Student: The target is a YdhG-like domain-containing protein from Bacillota: MVKTTYRTIQDYVQGCDEEYRGRIQDILSICRELVPDAEEKISWGLPTFLYHGYLVQVGQCKGYIGFYPGDDAIREFQEELASYKCTKTAIHLPLHEKLPLALIRRILIFCKEYNETHD

The starting design is an 87-residue minibinder: QELSIEDYIEILDKLFQRFDGLAPFLIDRLYNFFEENYSNEDDEEIGRKLRSFVEQVAKAIEQYDKGRISYDELEEKVLEAFEEFLQ

A model of the two together, with the target as the first chain:
Amino acid sequence: MVKTTYRTIQDYVQGCDEEYRGRIQDILSICRELVPDAEEKISWGLPTFLYHGYLVQVGQCKGYIGFYPGDDAIREFQEELASYKCTKTAIHLPLHEKLPLALIRRILIFCKEYNETHD
Amino acid sequence: QELSIEDYIEILDKLFQRFDGLAPFLIDRLYNFFEENYSNEDDEEIGRKLRSFVEQVAKAIEQYDKGRISYDELEEKVLEAFEEFLQ
Repeated sequence: MVKTTYRTIQDYVQGCDEEYRGRIQDILSICRELVPDAEEKISWGLPTFLYHGYLVQVGQCKGYIGFYPGDDAIREFQEELASYKCTKTAIHLPLHEKLPLALIRRILIFCKEYNETHD
Repeated sequence: QELSIEDYIEILDKLFQRFDGLAPFLIDRLYNFFEENYSNEDDEEIGRKLRSFVEQVAKAIEQYDKGRISYDELEEKVLEAFEEFLQ
């Protein structure tokens, strides 16, 4: 089987279904704005940001964008995440709903500061 | 007597704890798969596939721990096993 694992985040985004690309790119842009020093790579098939350890992953899933800020962040924001499906590791951002960009930004600021103080 | 689907997910979660920050996508995908298939009356086939996947992951991690494969090769083996599981 031909593999679909991409080597760069740019290639991953270009390989996404059309309706996912803009949404994923919006999230990536926030990560880059807030944490410009983060290392970017593909890990476990997904765009991954590392900054004093694991920062976040994001990717296309069936019917939603998977946002993976880690369990500490999910616990911290659980009241604000009440309307979203969450697992231990994932926030499911439904594809046909407006992205909560302000909430995503606050979550990423939390993750950045958490990693800086627990490094 | 026989391990449940939930038991196998717990085993996978424990196996990935060493890579916790790097494998959350796979754990999320497994939960979604089981939500879509929990009402499937053919639980034996799903259980067999899950057992096979868990065994392949454990073997790949063991090979990595012994220095027989790289971290990149570990990721490749696990992703390949996961694609097989989804078929």

Where do they meet?

Tutor: On a target surface of strands and loops. The binder's helix 2 lies across target L46, Q57, C61, Y64, Y68, T89 and H92, while its helix 4 meets target S43 and the loop residue W44. Nothing here comes from an assay: every structure and every effect on binding is a model's prediction.

Student: Does L22→V/A23→V weaken binding?

Tutor: No, predicted binding looks unaffected. Both mutations are in helix 2. V22 rests against target W44 as leucine does, while V23 gives up alanine's contact with that ring and only grazes target T89. The starting design remains the current lead.

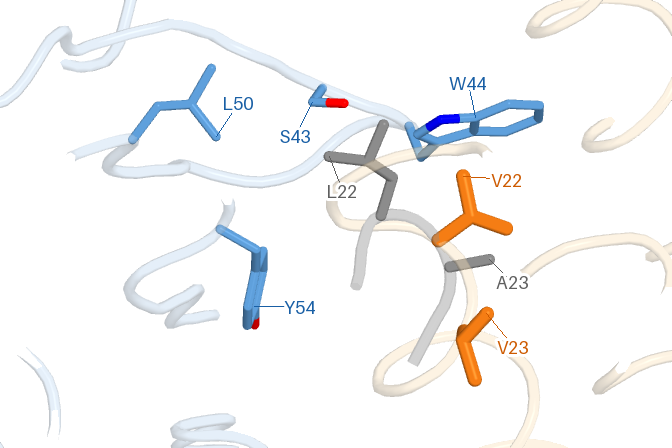
L22→V/A23→V near target S43, W44, L50 and Y54, with old side chains gray, new ones orange and target residues blue. In every panel, a dashed line is a polar contact in that particular model; the discussion ignores those that don't recur across predictions.

Student: Is E75→L/L79→W an improvement over the current lead?

Tutor: No, it's a predicted step backward. In helix 4, E75 hydrogen-bonds to target S43, and both original residues lie against target W44. The variant has no reliable pose. Losing a polar group or adding bulk could be responsible, but the pair cannot tell us which.

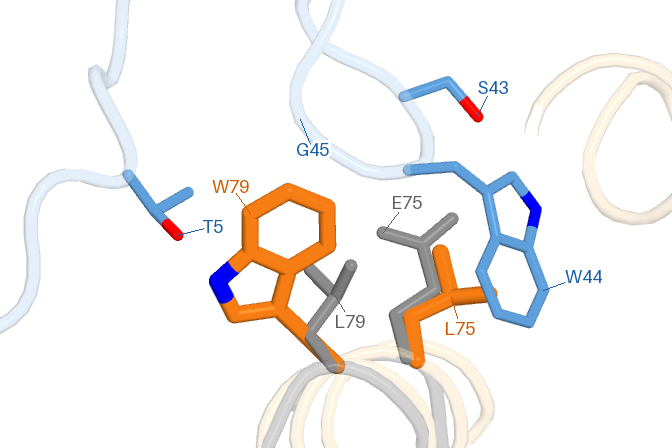
E75→L/L79→W, overlaid on the current lead's pose, near target T5, S43, W44 and G45.

Student: Does V78→F weaken the interaction?

Tutor: Yes, the modelled interaction weakens. V78, in helix 4, sits against target W44, and with phenylalanine the binder's placement becomes uncertain. A space that suits valine may be too tight for a ring.

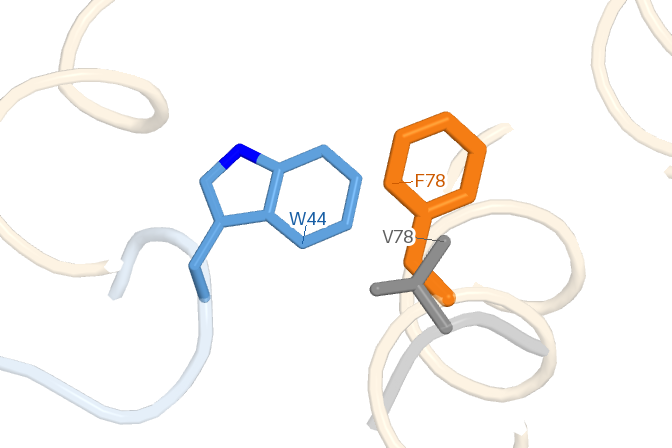
V78→F beside target W44.

Student: Explain what E76→Q does to binding.

Tutor: It leaves predicted binding unchanged. Neither side chain at this helix 4 position keeps a contact with the target, so the lost charge probably matters little.

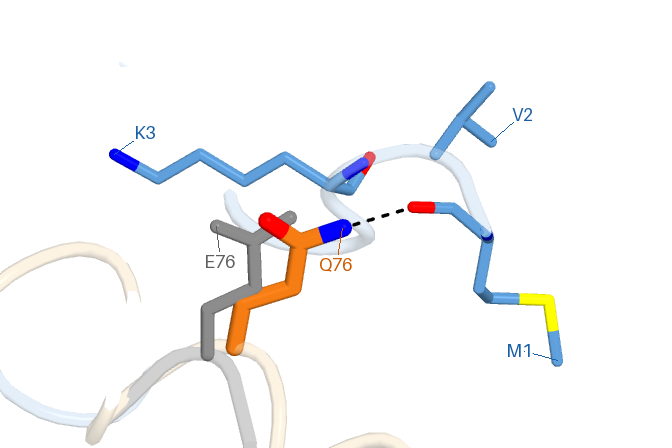
E76→Q near target M1, V2 and K3.

Student: Suppose someone swapped in F25→I. Would that be an upgrade?

Tutor: No, more of a wash in the prediction. F25, in helix 2, covers target L46, C61 and Y68. Isoleucine keeps L46 and Y68 but lets go of C61, which suggests that a smaller nonpolar side chain is enough. The current lead keeps F25.

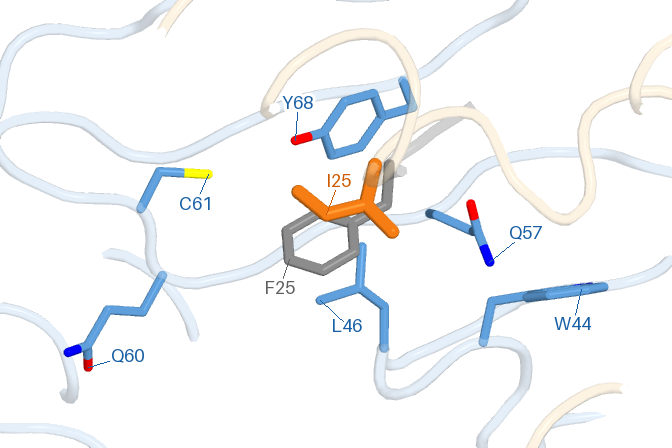
F25→I among target W44, L46, Q57, C61 and Y68.

Student: Following F19→M, how does the binder compare with the current lead?

Tutor: It is expected to bind worse. F19 sits in a binder loop and only brushes target W44, yet methionine leaves the pose unresolved. So light a contact hardly explains that; perhaps the rigid ring helps shape the loop.

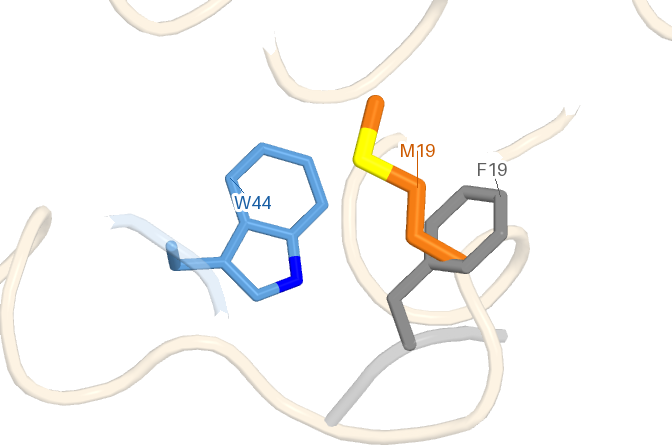
F19→M, overlaid on the current lead's pose, beside target W44.

Student: Does E76→R weaken binding?

Tutor: No, computed binding looks unaffected. Arginine, like glutamate, finds no lasting partner on the target. Position 76 seems indifferent to negative, neutral or positive charge.

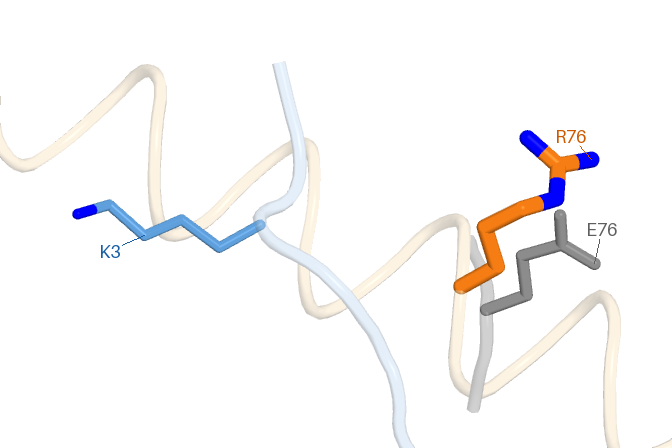
E76→R near target K3.

Student: Is D28→L/E76→W an improvement?

Tutor: No, the model makes it a step backward. D28, in helix 2, hydrogen-bonds to target Y64, Y68 and H92 and nestles against target A90. Leucine cannot form those bonds, and no dependable pose emerges. E76 has no steady contact to lose, so I suspect position 28, though tryptophan may contribute.

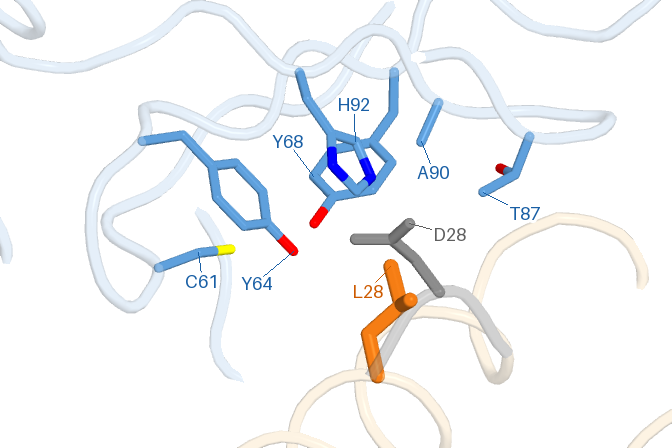
D28→L among target Y64, Y68, A90 and H92.

Student: Does D28→I alone weaken the interaction?

Tutor: Yes, it is predicted to, and the binder again fails to settle into a clear pose. This isolates position 28. The target's tyrosine hydroxyls and histidine ring offer hydrogen bonds that a carboxylate can accept and a hydrocarbon would leave unsatisfied.

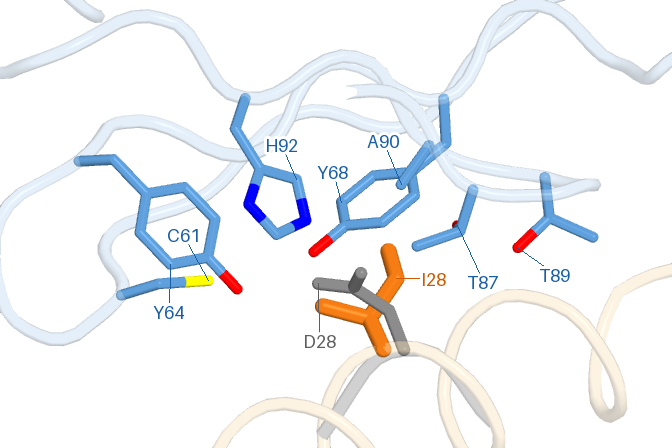
D28→I, overlaid on the current lead's pose, among target Y64, Y68, A90 and H92.

Student: Explain what E75→T does to binding.

Tutor: It impairs predicted binding, and the pose becomes doubtful. Glutamate extends along target W44 to hydrogen-bond with target S43. Threonine is polar too, but probably too short to do the same, and its branching suits a helix poorly.

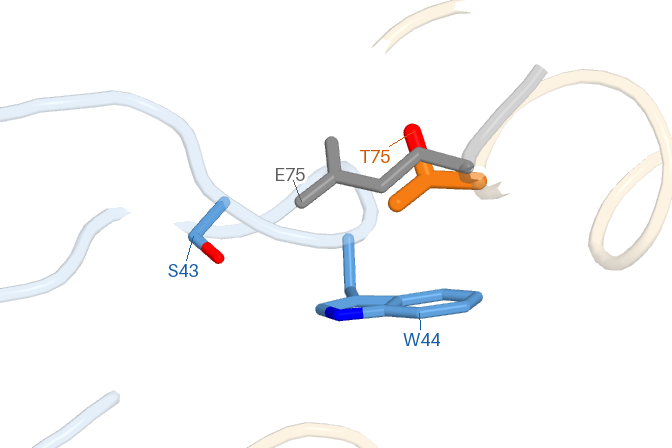
E75→T beside target S43 and W44.

Student: Would swapping in F25→P be an upgrade?

Tutor: Yes, a predicted upgrade. Proline retains target L46 and Y68 and trades C61 for Q57. Binder Y71 now also leans on target W44. Meanwhile binder D13 loses its salt bridge to target K88, and binder P24 loses its contact with target Y68 and its backbone hydrogen bond to target T89.

Since isoleucine makes no difference, shrinking the side chain may not be the whole story. Proline's rigid ring, near the start of helix 2, could help seat the binder. This variant becomes the current lead.

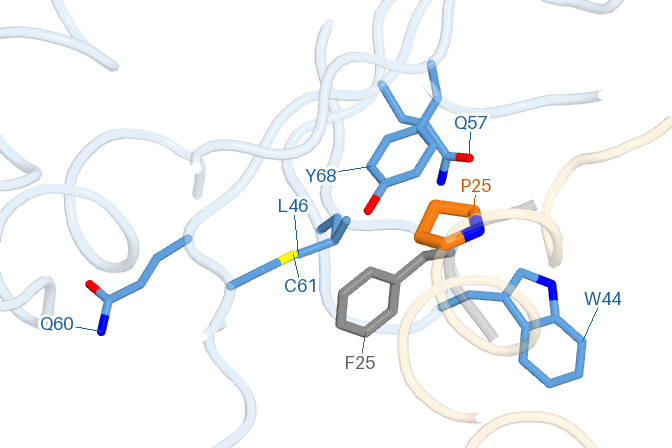
F25→P among target W44, L46, Q57, C61 and Y68.

Student: Following G21→L/E83→M, how does the binder compare?

Tutor: It is modelled to bind worse. The loop residue G21 skims target Y54 and Q57, whereas leucine skims W44. Position 83, in helix 4, has no stable contact either way. Binder F19 and Y71 stop packing against target W44, and binder L22 loses a backbone hydrogen bond to target Q57.

The D13 salt bridge and P24's contact with target Y68 return, and binder Y31 meets target T87, apparently without compensating. The loop may need glycine's flexibility, but neither mutation is isolated.

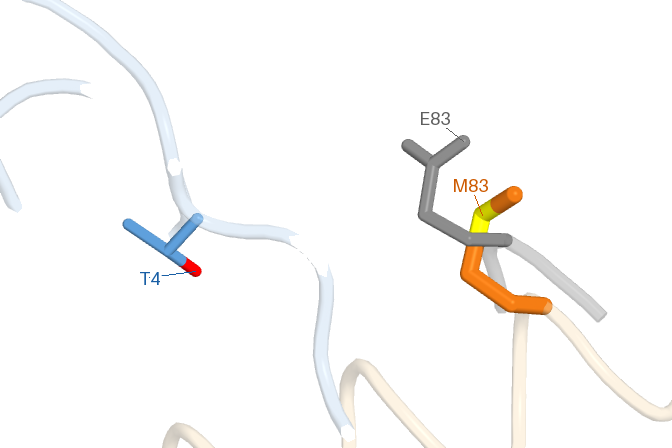
E83→M near target T4.

Student: Does F19→W/E75→W weaken binding?

Tutor: Yes, and the predicted loss is large. In the current lead, both F19 and E75 press against target W44, and E75 hydrogen-bonds to its backbone. With the tryptophans there is no trustworthy pose. Crowding around W44 is plausible, though either mutation could be responsible.

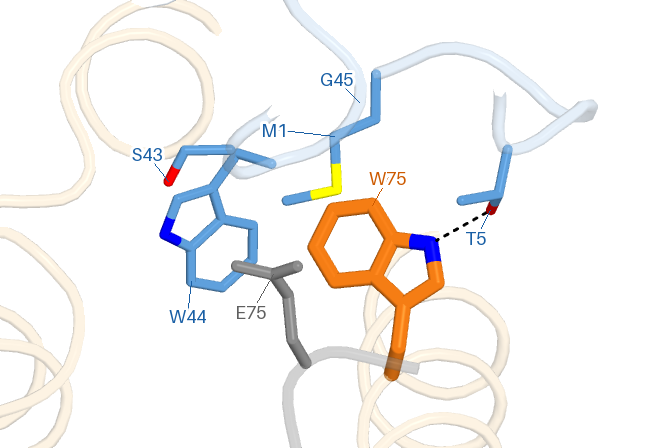
E75→W near target T5, S43, W44 and G45.

Student: Is E75→Q an improvement?

Tutor: No, it's on par in the model. Glutamine loses the contact with target S43 but still lies along W44 and hydrogen-bonds to its backbone. Set beside threonine, this suggests that length and a polar tip matter more than charge. The current lead keeps E75.

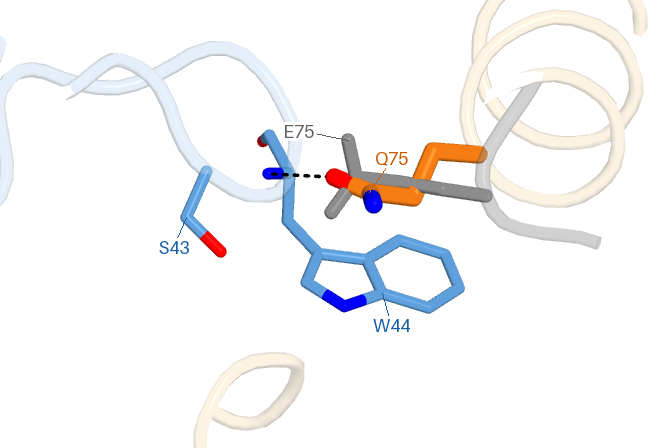
E75→Q beside target S43 and W44.

Student: Does E36→Q/Y71→M weaken the interaction?

Tutor: No, the predicted interaction is essentially unaffected. Position 36, in helix 2, stays at the fringe of target K62. In helix 4, methionine gives up Y71's hydrogen bond to target W44 but keeps the nonpolar contact, and binder L26 joins in against that ring. The bond seems dispensable in this combination.

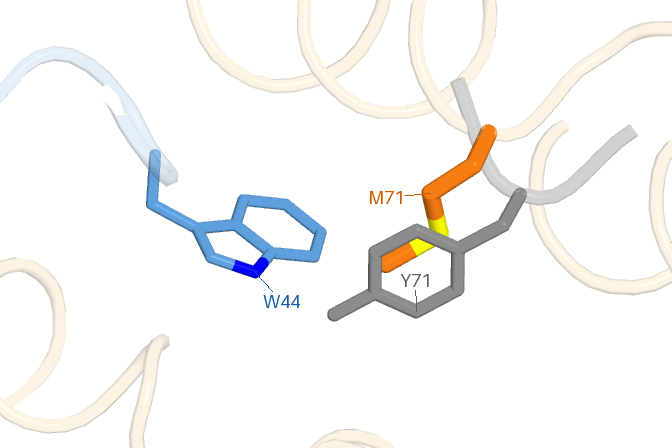
Y71→M beside target W44.

Student: Explain what E36→Q/L79→M does to binding.

Tutor: It leaves expected binding unchanged. Q36 now rests on target K62 and hydrogen-bonds to its backbone, while M79 keeps leucine's contact with target W44 and reaches T5. However, binder L22 and P25 both lose hold of target Q57, so gains and losses may cancel. Neither mutation is kept.

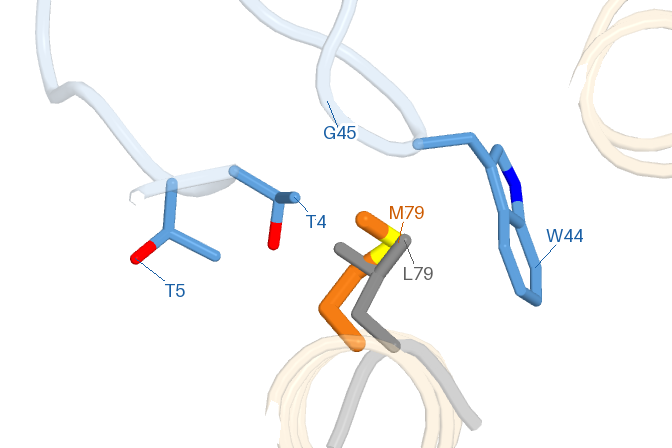
L79→M near target T4, T5, W44 and G45.

Student: Suppose someone swapped in N32→H. Is that an upgrade?

Tutor: Yes, the prediction is an upgrade. In the current lead, N32 in helix 2 simply lies against target Y64. Histidine preserves that contact and adds a hydrogen bond to the backbone of target K62. A flat ring with polar nitrogens can do both jobs, which probably explains the gain. The current lead now carries F25→P/N32→H.

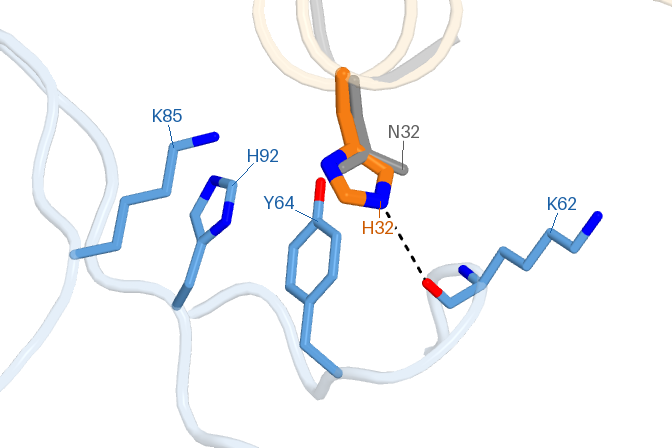
N32→H near target K62, Y64, K85 and H92.

Student: Following L79→A, how does the binder compare?

Tutor: It is predicted to bind comparably. Leucine sits against target W44, whereas alanine only just reaches T5, W44 and G45. Binder Y71 and E75 lose their hydrogen bonds to W44, but binder L74 meets that ring, E76 forms a salt bridge with target R7, and E80 touches target T5. Helix 4 seems able to readjust. L79 stays.

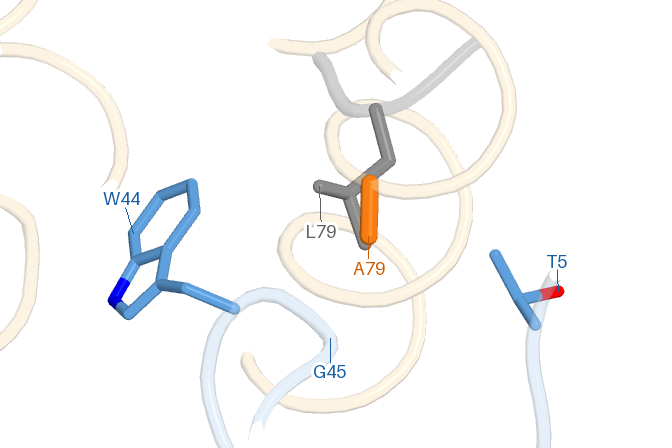
L79→A near target T5, W44 and G45.

Student: Does P24→L/E75→Q weaken binding?

Tutor: No, it strengthens predicted binding by a large margin. In helix 2, P24 rests on target T89, which leucine only grazes. Q75 drops the hydrogen bond to target S43 but keeps the packing and backbone bond with W44. Binder L74 gains contact with W44, while binder P25 leaves target Q57.

These contacts do not explain so large a gain. E75→Q is neutral in an earlier background, so replacing proline may matter, perhaps by relaxing the start of the helix, but P24→L is never tried alone. Both mutations are carried forward.

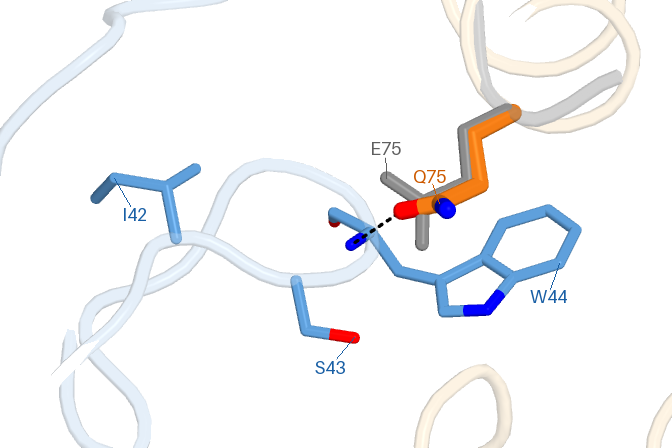
E75→Q beside target I42, S43 and W44.

Student: Which design is best overall?

Tutor: The one carrying P24→L/F25→P/N32→H/E75→Q. It is predicted to bind far better than the starting design, with a confidently modelled interface: QELSIEDYIEILDKLFQRFDGLALPLIDRLYHFFEENYSNEDDEEIGRKLRSFVEQVAKAIEQYDKGRISYDELQEKVLEAFEEFLQ

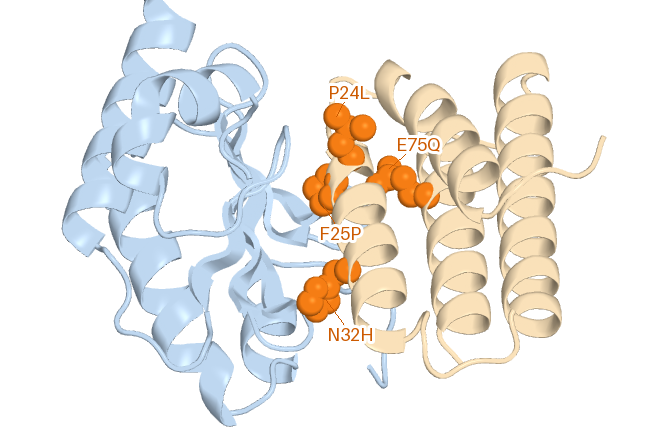
The final complex, with the target pale blue, the binder pale orange and side chains that differ from the start as orange spheres.

Student: So what does this target want from a binder?

Tutor: The predictions favor a close fit in two areas. Around target W44, they favor a mostly nonpolar cradle of binder F19, A23, Y71, L74, V78 and L79. Position 75 completes it with glutamate or glutamine, long enough to lie along the ring and hydrogen-bond to the backbone. Positions 71 and 79 allow some variation, and 76 tolerates different charges.

Along helix 2, they favor aspartate at 28 for target Y64, Y68 and H92, proline at 25 against target L46 and Y68, and histidine at 32 between target Y64 and the K62 backbone. Leucine at 24 is favored in combination with Q75. Binder E35 keeps its salt bridge to target K85, though no trial tests it.

The changes to avoid, by these predictions, are a hydrocarbon side chain at 28, threonine at 75, methionine at 19 and phenylalanine at 78. Every variant that adds a tryptophan beside target W44 also fares worse, as does the one replacing binder G21, though that evidence comes only from paired mutations.